# Side-chain substitutions in a nanobody against a bacterial XRE family regulator

The target, a bacterial XRE family transcriptional regulator: MKNFKGSMSMSEAVRRMVDDSGLPLKAIAAETGKGYTTLYRELDSEDDGAKIGVDTLPLLIRACCGDAPQEPPLPLVVLAARFGFRLVSDDVQPDKDDVRDECLDDGQALAAFHRAVREGKANPHTIEQMATELATEIAETSAAYASEWERQNRELQ

The starting binder, a nanobody (VHH): QVQLQESGGGLVQPGGSLRLSCAASGRTFNIYAMSWFRQAPGKEREFVAVALVIIGETFYADSVQGRFTVSRDDAKNTVYLQMNSLKPEDTAVYYCAIIIFDSSGRRTTYWGQGTQVTVSA

The predicted pose of the binder on its target:
């Protein structure tokens, strides 16, 4: 895995996302409404005069990754990592239909994490993985709640 | 789930033509793109052609521009690749790929099994 500490530019991250999309740049340009030549120059690592507009990035992400990607788009990963943040998906699908069942999963993950920290025998990488898993479980509970709220509000209309 | 079935490959002489077909079955709602890729022995899979369903535009790799035409039959959920003026360097396994957005906006790509095209004298 490549080191992101100042070694990958946002433009490089976008270029890799585009390359991984399975679509030619002309097709991506058509989907975003940008001119192909303009987008080509904006993505060219050797062109200092063309910059990707801030509002173009969401359009590129949608064209390359869709609205609900299973993995975070590379430009978001790079940007978050530069500022010491981790990404959690807002569109995490709950693995249970009832938010009370999702809360049980959260409690089990929290207990495991606390036990590992208290025992003090796991290496820091293992502790970090458990923390990441706990964050994912909490996001699943939040997603389950939001889904049930939307369902109830649709039924009242 | 979507199943893809390619057909139409075979052996052809240089300058000849072939028409590949790819029929999609299963849950084919919200097709975003229908595309063709190819992989020659010892090489990476490369893009050939794509039809964008919503905006109705088609795009081609430079190496096939003007010789290949991608088209769709909407009633049959089938994409075609008409390959004219074939050259030995077009020899490859050709793959159909379909990109679908589901109702939540999740993008999924389905691949066919591939069909062999061989261009030789």
């Amino acid at each position: 895995m490549k080191n992101f500490k100042g070694s990958m530019s946002m433009s490089e991250a976008v270029r890799r996302m585009v390359d991984d999309s399975g679509l030619p740049l002309k097709a991506i340009a058509a989907e975003t409404g940008k001119g192909y030549t303009t987008l080509y120059r904006e993505l060219d690592s050797e062109d200092d005069g063309a910059k990707i507009g801030v509002d173009t990035l969401p359009l590129l992400i949608r064209a390359c990754c869709g609205d609900a990607p299973q993995e975070p788009p590379l430009p978001l990963v790079v940007l978050a990592a530069r500022f010491g943040f981790r990404l959690v998906s807002d569109d995490v699908q709950p693995d249970k239909d009832d938010v009370r069942d999702e809360c049980l999963d959260d409690g089990q993950a929290l207990a495991a994490f606390h036990r590992a920290v208290r025992e003090g025998k796991a290496n820091p990488h293992t502790i970090e993985q458990m923390a990441t898993e706990l964050a994912t479980e909490i996001a699943e509970t939040s997603a389950a709640y939001a889904s049930e709220w939307e369902r109830q509000n649709r039924e009242l209309q | 789930q979507v199943q893809l079935q390619e057909s139409g490959g075979g052996l052809v002489q240089p300058g000849g033509s072939l028409r590949l077909s790819c029929a999609a079955s299963g849950r084919t709602f919200n097709i975003y793109a229908m595309s063709w890729f190819r992989q020659a022995p010892g090489k990476e899979r490369e893009f050939v052609a794509v039809a964008l369903v919503i905006i109705g535009e088609t795009f081609y790799a430079d190496s096939v521009q003007g010789r290949f035409t991608v088209s769709r039959d909407d009633a049959k959920n089938t994409v075609y690749l008409q390959m004219n003026s074939l050259k030995p360097e077009d020899t490859a396994v050709y793959y159909c790929a379909i990109i679908i957005f589901d109702s939540s906006g999740r993008r999924t790509t389905y691949w066919g099994q591939g069909t062999q095209v061989t261009v030789s004298a």

The site on the target spanned two stretches. One ran from Ser21 through a loop (Gly22, Leu23, Pro24) into a helix bearing Lys26, Ala27, Ala30 and Glu31. The other comprised helical Arg62 to Cys65 and loop residues Gly66, Asp67, Ala68 and Gln70. Numbering is sequential along each chain and follows no antibody scheme.

All structures and binding effects here were computed predictions, and none was measured. Each round modified the incumbent, meaning the best design so far, and was compared with it. The starting nanobody could not be placed on the target with confidence.

## The three CDR loops

Round 1 combined Ile55 to Leu with Glu57 to Ser in the binder's CDR2, and the variant was predicted to bind more loosely. One substitution rearranged a hydrophobic side chain's branching and the other removed a negative charge. Neither design had a dependable pose, and the two effects could not be separated.

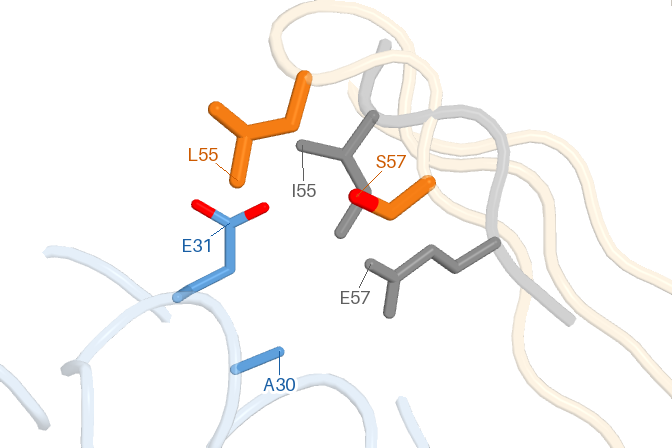
Ile55 to Leu and Glu57 to Ser near target Ala30 and Glu31, with old side chains gray, new ones orange and target residues blue. The close-ups each come from a single predicted structure, whose polar contacts are dashed; some don't hold up in repeat predictions, and the text doesn't count them.

In round 2, Leu52 to Ser in CDR2 was likely a setback. A small hydroxyl-bearing residue replaced a greasy one, perhaps giving up useful packing surface, but the pose was too uncertain before and after to show that.

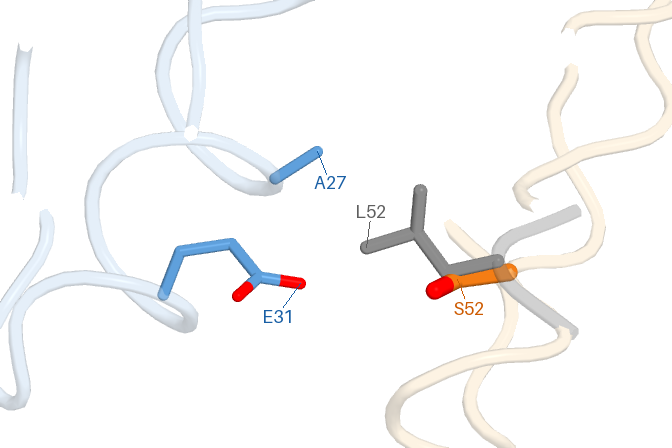
Leu52 to Ser, with target Ala27 and Glu31.

Round 3 tried Arg106 to Tyr in CDR3, which reduced the modelled affinity. It traded a flexible, positively charged side chain for a neutral aromatic one. The binder remained without a reliable placement, so no contact explained the drop.

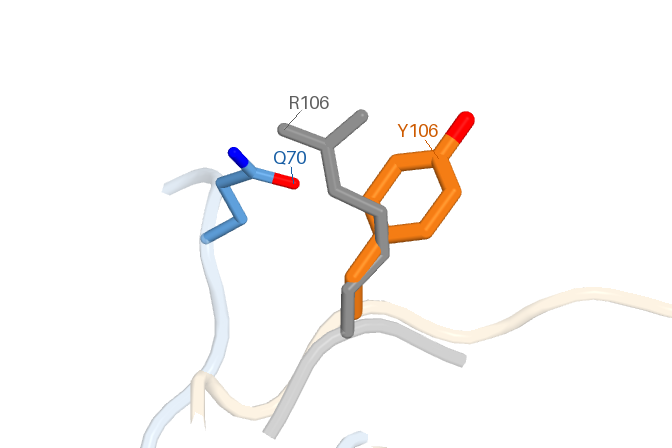
Arg106 to Tyr near target Gln70, with the old binder laid onto the new pose.

Round 4 brought Tyr32 to Asp in CDR1, and this impaired predicted binding. A broad ring gave way to a short carboxylate, though neither version docked convincingly enough to say whether size or charge mattered.

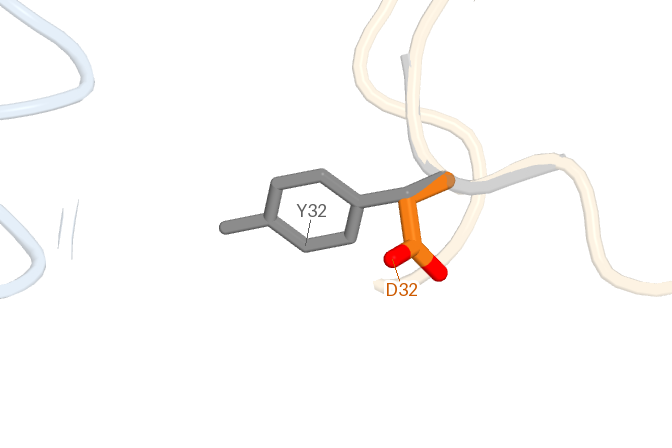
Tyr32 to Asp, with the old binder laid onto the new pose and no target residue close enough to draw.

As for Ala33 to Ile in round 5, that binder was expected to hold the target more loosely. Extra hydrophobic bulk in CDR1 did nothing to settle the pose, and the starting sequence remained the incumbent.

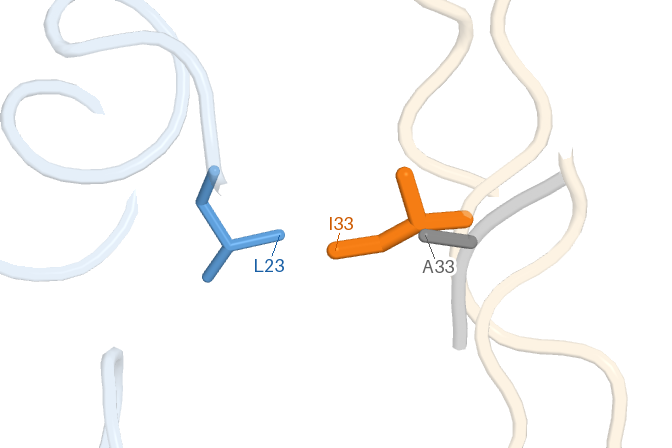
Ala33 to Ile, with target Leu23.

## The base of CDR3 and the CDR1 contact patch

In round 6, Thr109 to Asp near the end of CDR3 was likely a large improvement, and it became the incumbent. The nanobody now had a pose that could be interpreted, yet Asp109 itself made no consistent contact with the target. The carboxylate may have influenced how CDR3 was held, but the contacts did not explain the gain.

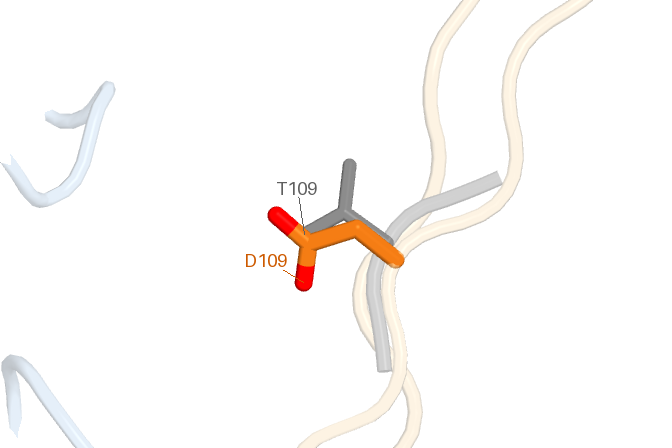
Thr109 to Asp, with no target residue close enough to draw.

Round 7's substitution, Tyr32 to Asn, sharply reduced the predicted affinity of the complex. In the incumbent, the binder's Tyr32 lay against target Glu31 and hydrogen-bonded to the backbone of target Ala63, linking both stretches of the site. With Asn, the pose became unreliable. Asn can hydrogen-bond too, but like the Asp tried earlier, it probably lacked the reach and flat packing surface of tyrosine.

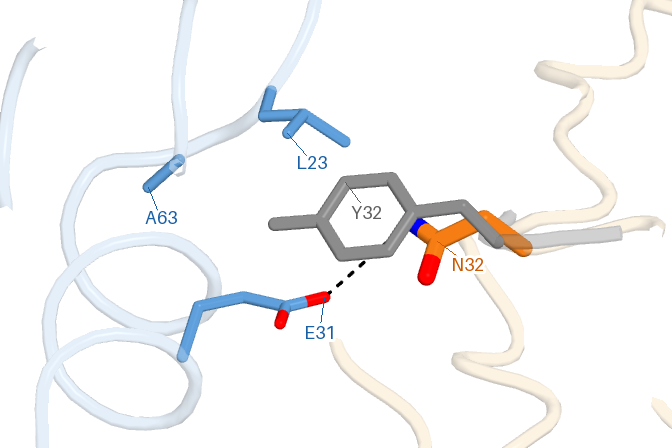
Tyr32 to Asn, with target Leu23, Glu31 and Ala63.

Round 8 looked at Ala33 to Leu, which badly impaired binding in the model. The binder's Ala33 had only grazed target Leu23, and the Leu variant could no longer be placed confidently. A light contact can look like a gap to fill, but both Ile and Leu fared worse here, suggesting little room beyond a methyl group.

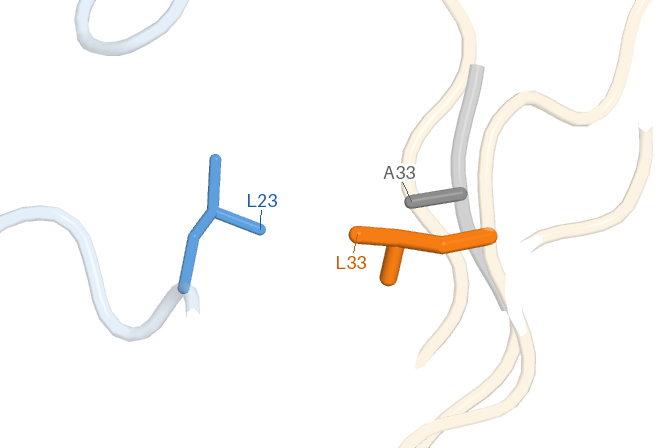
Ala33 to Leu, with target Leu23.

## CDR3 against the target's loops

Round 9 concerned Ile99 to Thr in CDR3, and the variant was predicted to bind much more loosely. The binder's Ile99 had rested on target Leu23, whereas Thr left no trustworthy pose. Thr keeps the beta branch but is shorter and carries a hydroxyl, which presumably made it a poor partner for a leucine.

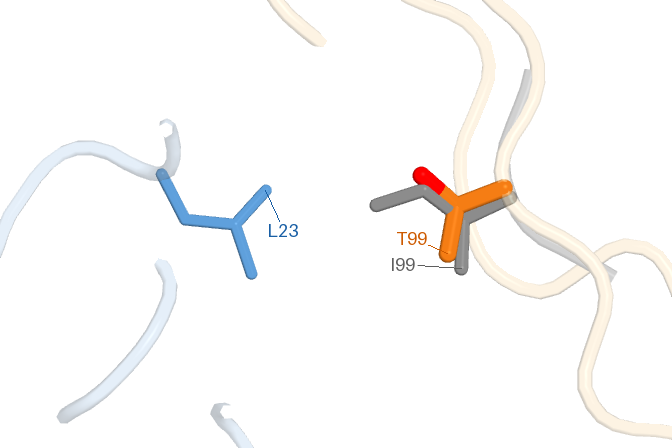
Ile99 to Thr, with target Leu23.

In round 10, Gly105 to Val was a probable setback. The binder's Gly105 had formed backbone-to-backbone hydrogen bonds with target Asp67 and Ala68. Val lost these and merely brushed Ala68. Glycine allows close approach and backbone angles that a beta-branched residue disfavors, either of which could have been needed for the pairing.

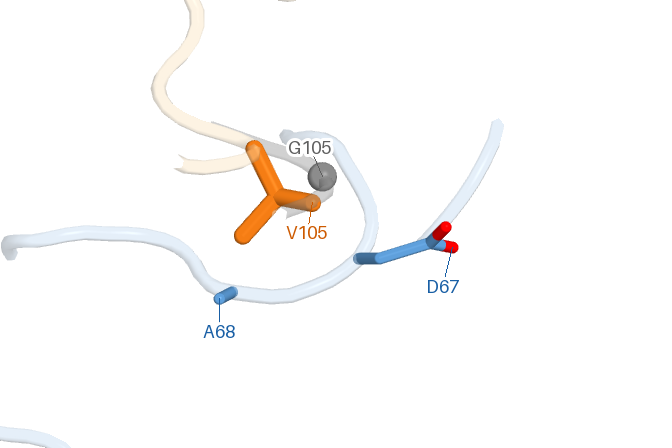
Gly105 to Val, with target Asp67 and Ala68.

Round 11 made the substitution Arg106 to Asn, and the computed affinity fell steeply. The binder's Arg106 had packed against target Gln70 and Gln93, hydrogen-bonded to Gln93 and formed a salt bridge with target Asp91. The Asn variant had no dependable pose. Since Tyr had also done worse here, the long, flexible, charged side chain seemed to matter more than bulk or polarity alone.

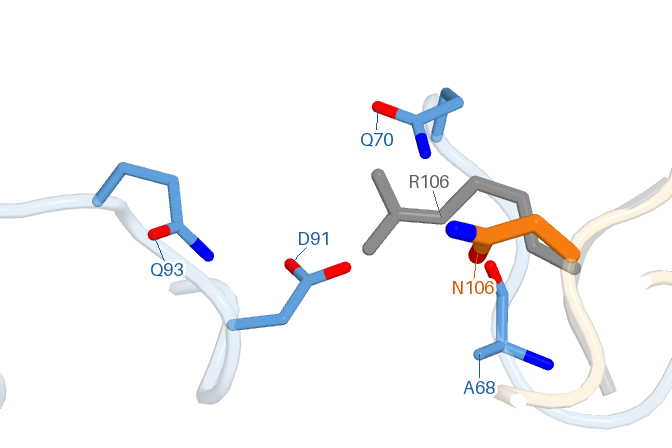
Arg106 to Asn, with target Ala68, Gln70, Asp91 and Gln93.

## CDR2 along the Lys26 to Glu31 helix

Round 12 turned to Ile54 to Arg, which improved predicted binding and joined Asp109 in the incumbent. The binder's Ile54 had made no lasting contact. Arg54 formed a salt bridge with target Glu31 and a hydrogen bond to that residue's backbone. The gain plausibly came from replacing an idle hydrophobic group with one long enough to reach the acid and charged to complement it.

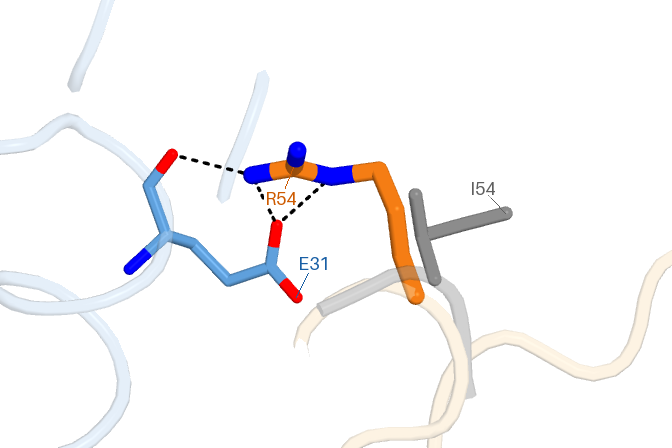
Ile54 to Arg, with target Glu31.

With Ile55 to Tyr in round 13, the binder was expected to grip the target far more loosely. Its Ile55 had sat on target Ala30, while Tyr found no steady partner. The binder's Arg54 also lost its hydrogen bond to the Glu31 backbone, and its Arg107 stopped packing on target Ser21. The ring probably fitted poorly against the helix and shifted the binder enough to disturb CDR3 as well.

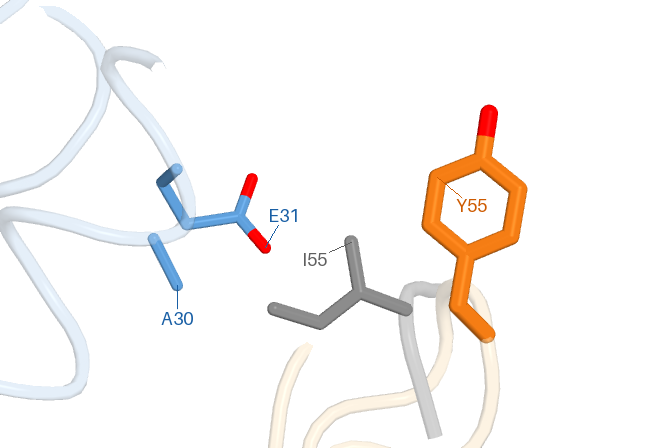
Ile55 to Tyr, with target Ala30 and Glu31.

Round 14 paired Leu52 to Met with Gly56 to Asn, together a likely improvement, and both were carried forward. The binder's Leu52 had packed on target Ala27 and Glu31. Met kept those contacts and added target Leu23, although the binder's Tyr32 lost the contact it had with Leu23 by then. Position 56 had no stable target contact as either Gly or Asn. Methionine's longer, unbranched chain offered a reasonable explanation, but neither substitution was tried alone, so the credit belonged to the pair.

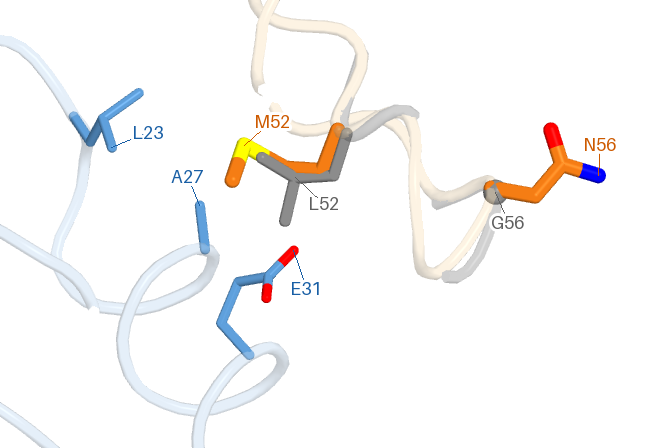
Leu52 to Met and Gly56 to Asn, with target Leu23, Ala27 and Glu31.

## The surface on either side of Leu23

In round 15, Arg107 to Ser in CDR3 greatly lowered the modelled affinity. The binder's Arg107 had packed on target Ser21 and hydrogen-bonded to the backbones of target Ser21 and Cys64, tying the two stretches together. With Ser, confidence in the pose was lost. Arginine can donate hydrogen bonds in several directions at the end of a long chain, and serine was presumably too short to span those partners.

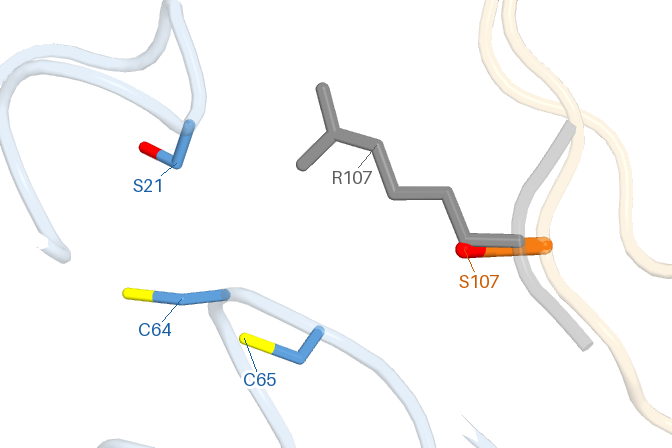
Arg107 to Ser near target Ser21, Cys64 and Cys65, with the variant laid onto the earlier design's pose.

Round 16 examined Phe59 to Leu in CDR2, which strongly impaired predicted binding. The binder's Phe59 had covered target Lys26, Ala27 and Ala30, and Leu retained Lys26 and Ala27 but missed Ala30. Hydrophobicity alone was apparently not enough. Alanines leave a shallow surface on a helix, which a broad ring probably covered better.

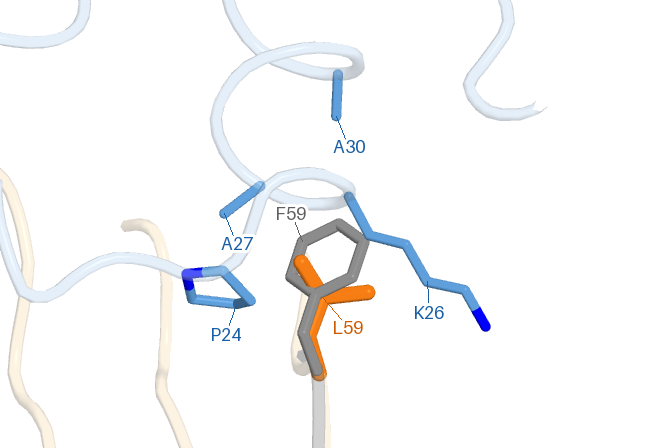
Phe59 to Leu, with target Pro24, Lys26, Ala27 and Ala30.

For Met52 to Tyr in round 17, the prediction was much looser binding. The binder's Met52 had nestled against target Leu23, Ala27 and Glu31, while the Tyr variant could not be docked reliably. A rigid ring may have been too bulky there. Taken with the earlier Ser result, this suggested a space suited to a medium-sized, nonpolar side chain.

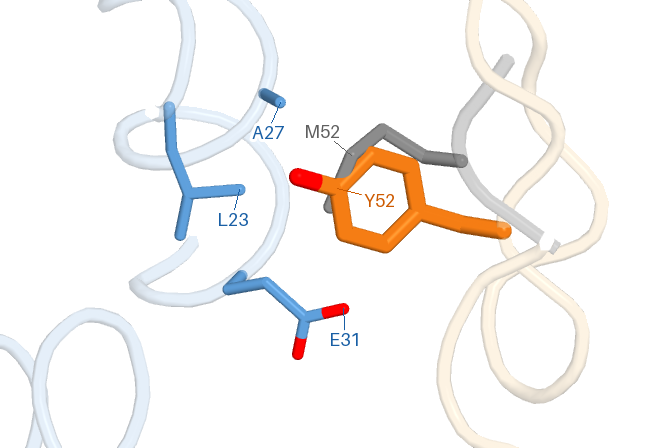
Met52 to Tyr, with target Leu23, Ala27 and Glu31.

## The assembled interface

The best design overall came from round 14 and carried Leu52 to Met, Ile54 to Arg, Gly56 to Asn and Thr109 to Asp. It was predicted to bind far better than the start, with moderate confidence in the interface.

Its sequence: QVQLQESGGGLVQPGGSLRLSCAASGRTFNIYAMSWFRQAPGKEREFVAVAMVRINETFYADSVQGRFTVSRDDAKNTVYLQMNSLKPEDTAVYYCAIIIFDSSGRRTDYWGQGTQVTVSA

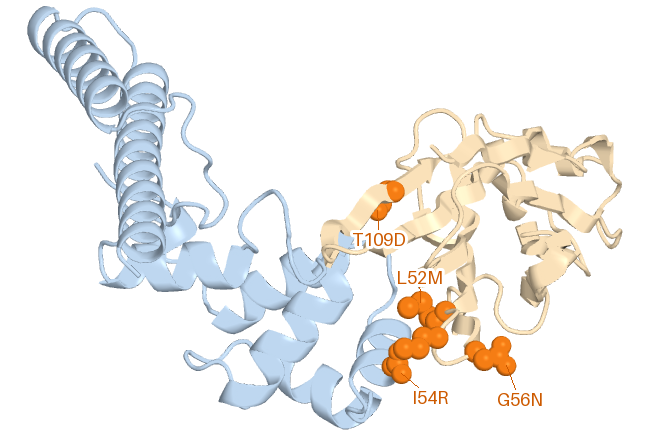
The whole final complex, with the target pale blue, the binder pale orange and side chains that differ from the start as orange spheres.

## What this target wants from a binder

The predictions favored nonpolar coverage of the target's Gly22 to Ala30 surface. Binder Ile99 and Met52 met Leu23, while Phe59 and Ile55 lay along the helix. That called for aliphatic side chains at 99 and 55, a medium-sized nonpolar one at 52 and an aromatic ring at 59. Binder Phe37 on target Gly22, Phe47 and Val50 on Pro24, and Phe101 on Cys65 and Gly66 added further packing, though none was varied.

Around that core, the models favored polar groups with reach: binder Arg54 for target Glu31, Tyr32 for the Ala63 backbone and Arg107 for the Ser21 and Cys64 backbones. Arg was also preferred at 106, although only its packing on target Gln70 remained in the final model. Glycine at 105 suited backbone pairing with target Asp67 and Ala68. Asp109 gave the large predicted gain despite making no steady contact.

The predictions argued against bulk at binder positions 33 and 105, tyrosine at 52, 55 or 106, a smaller side chain at 59, and short polar replacements at 32, 52, 99, 106 or 107.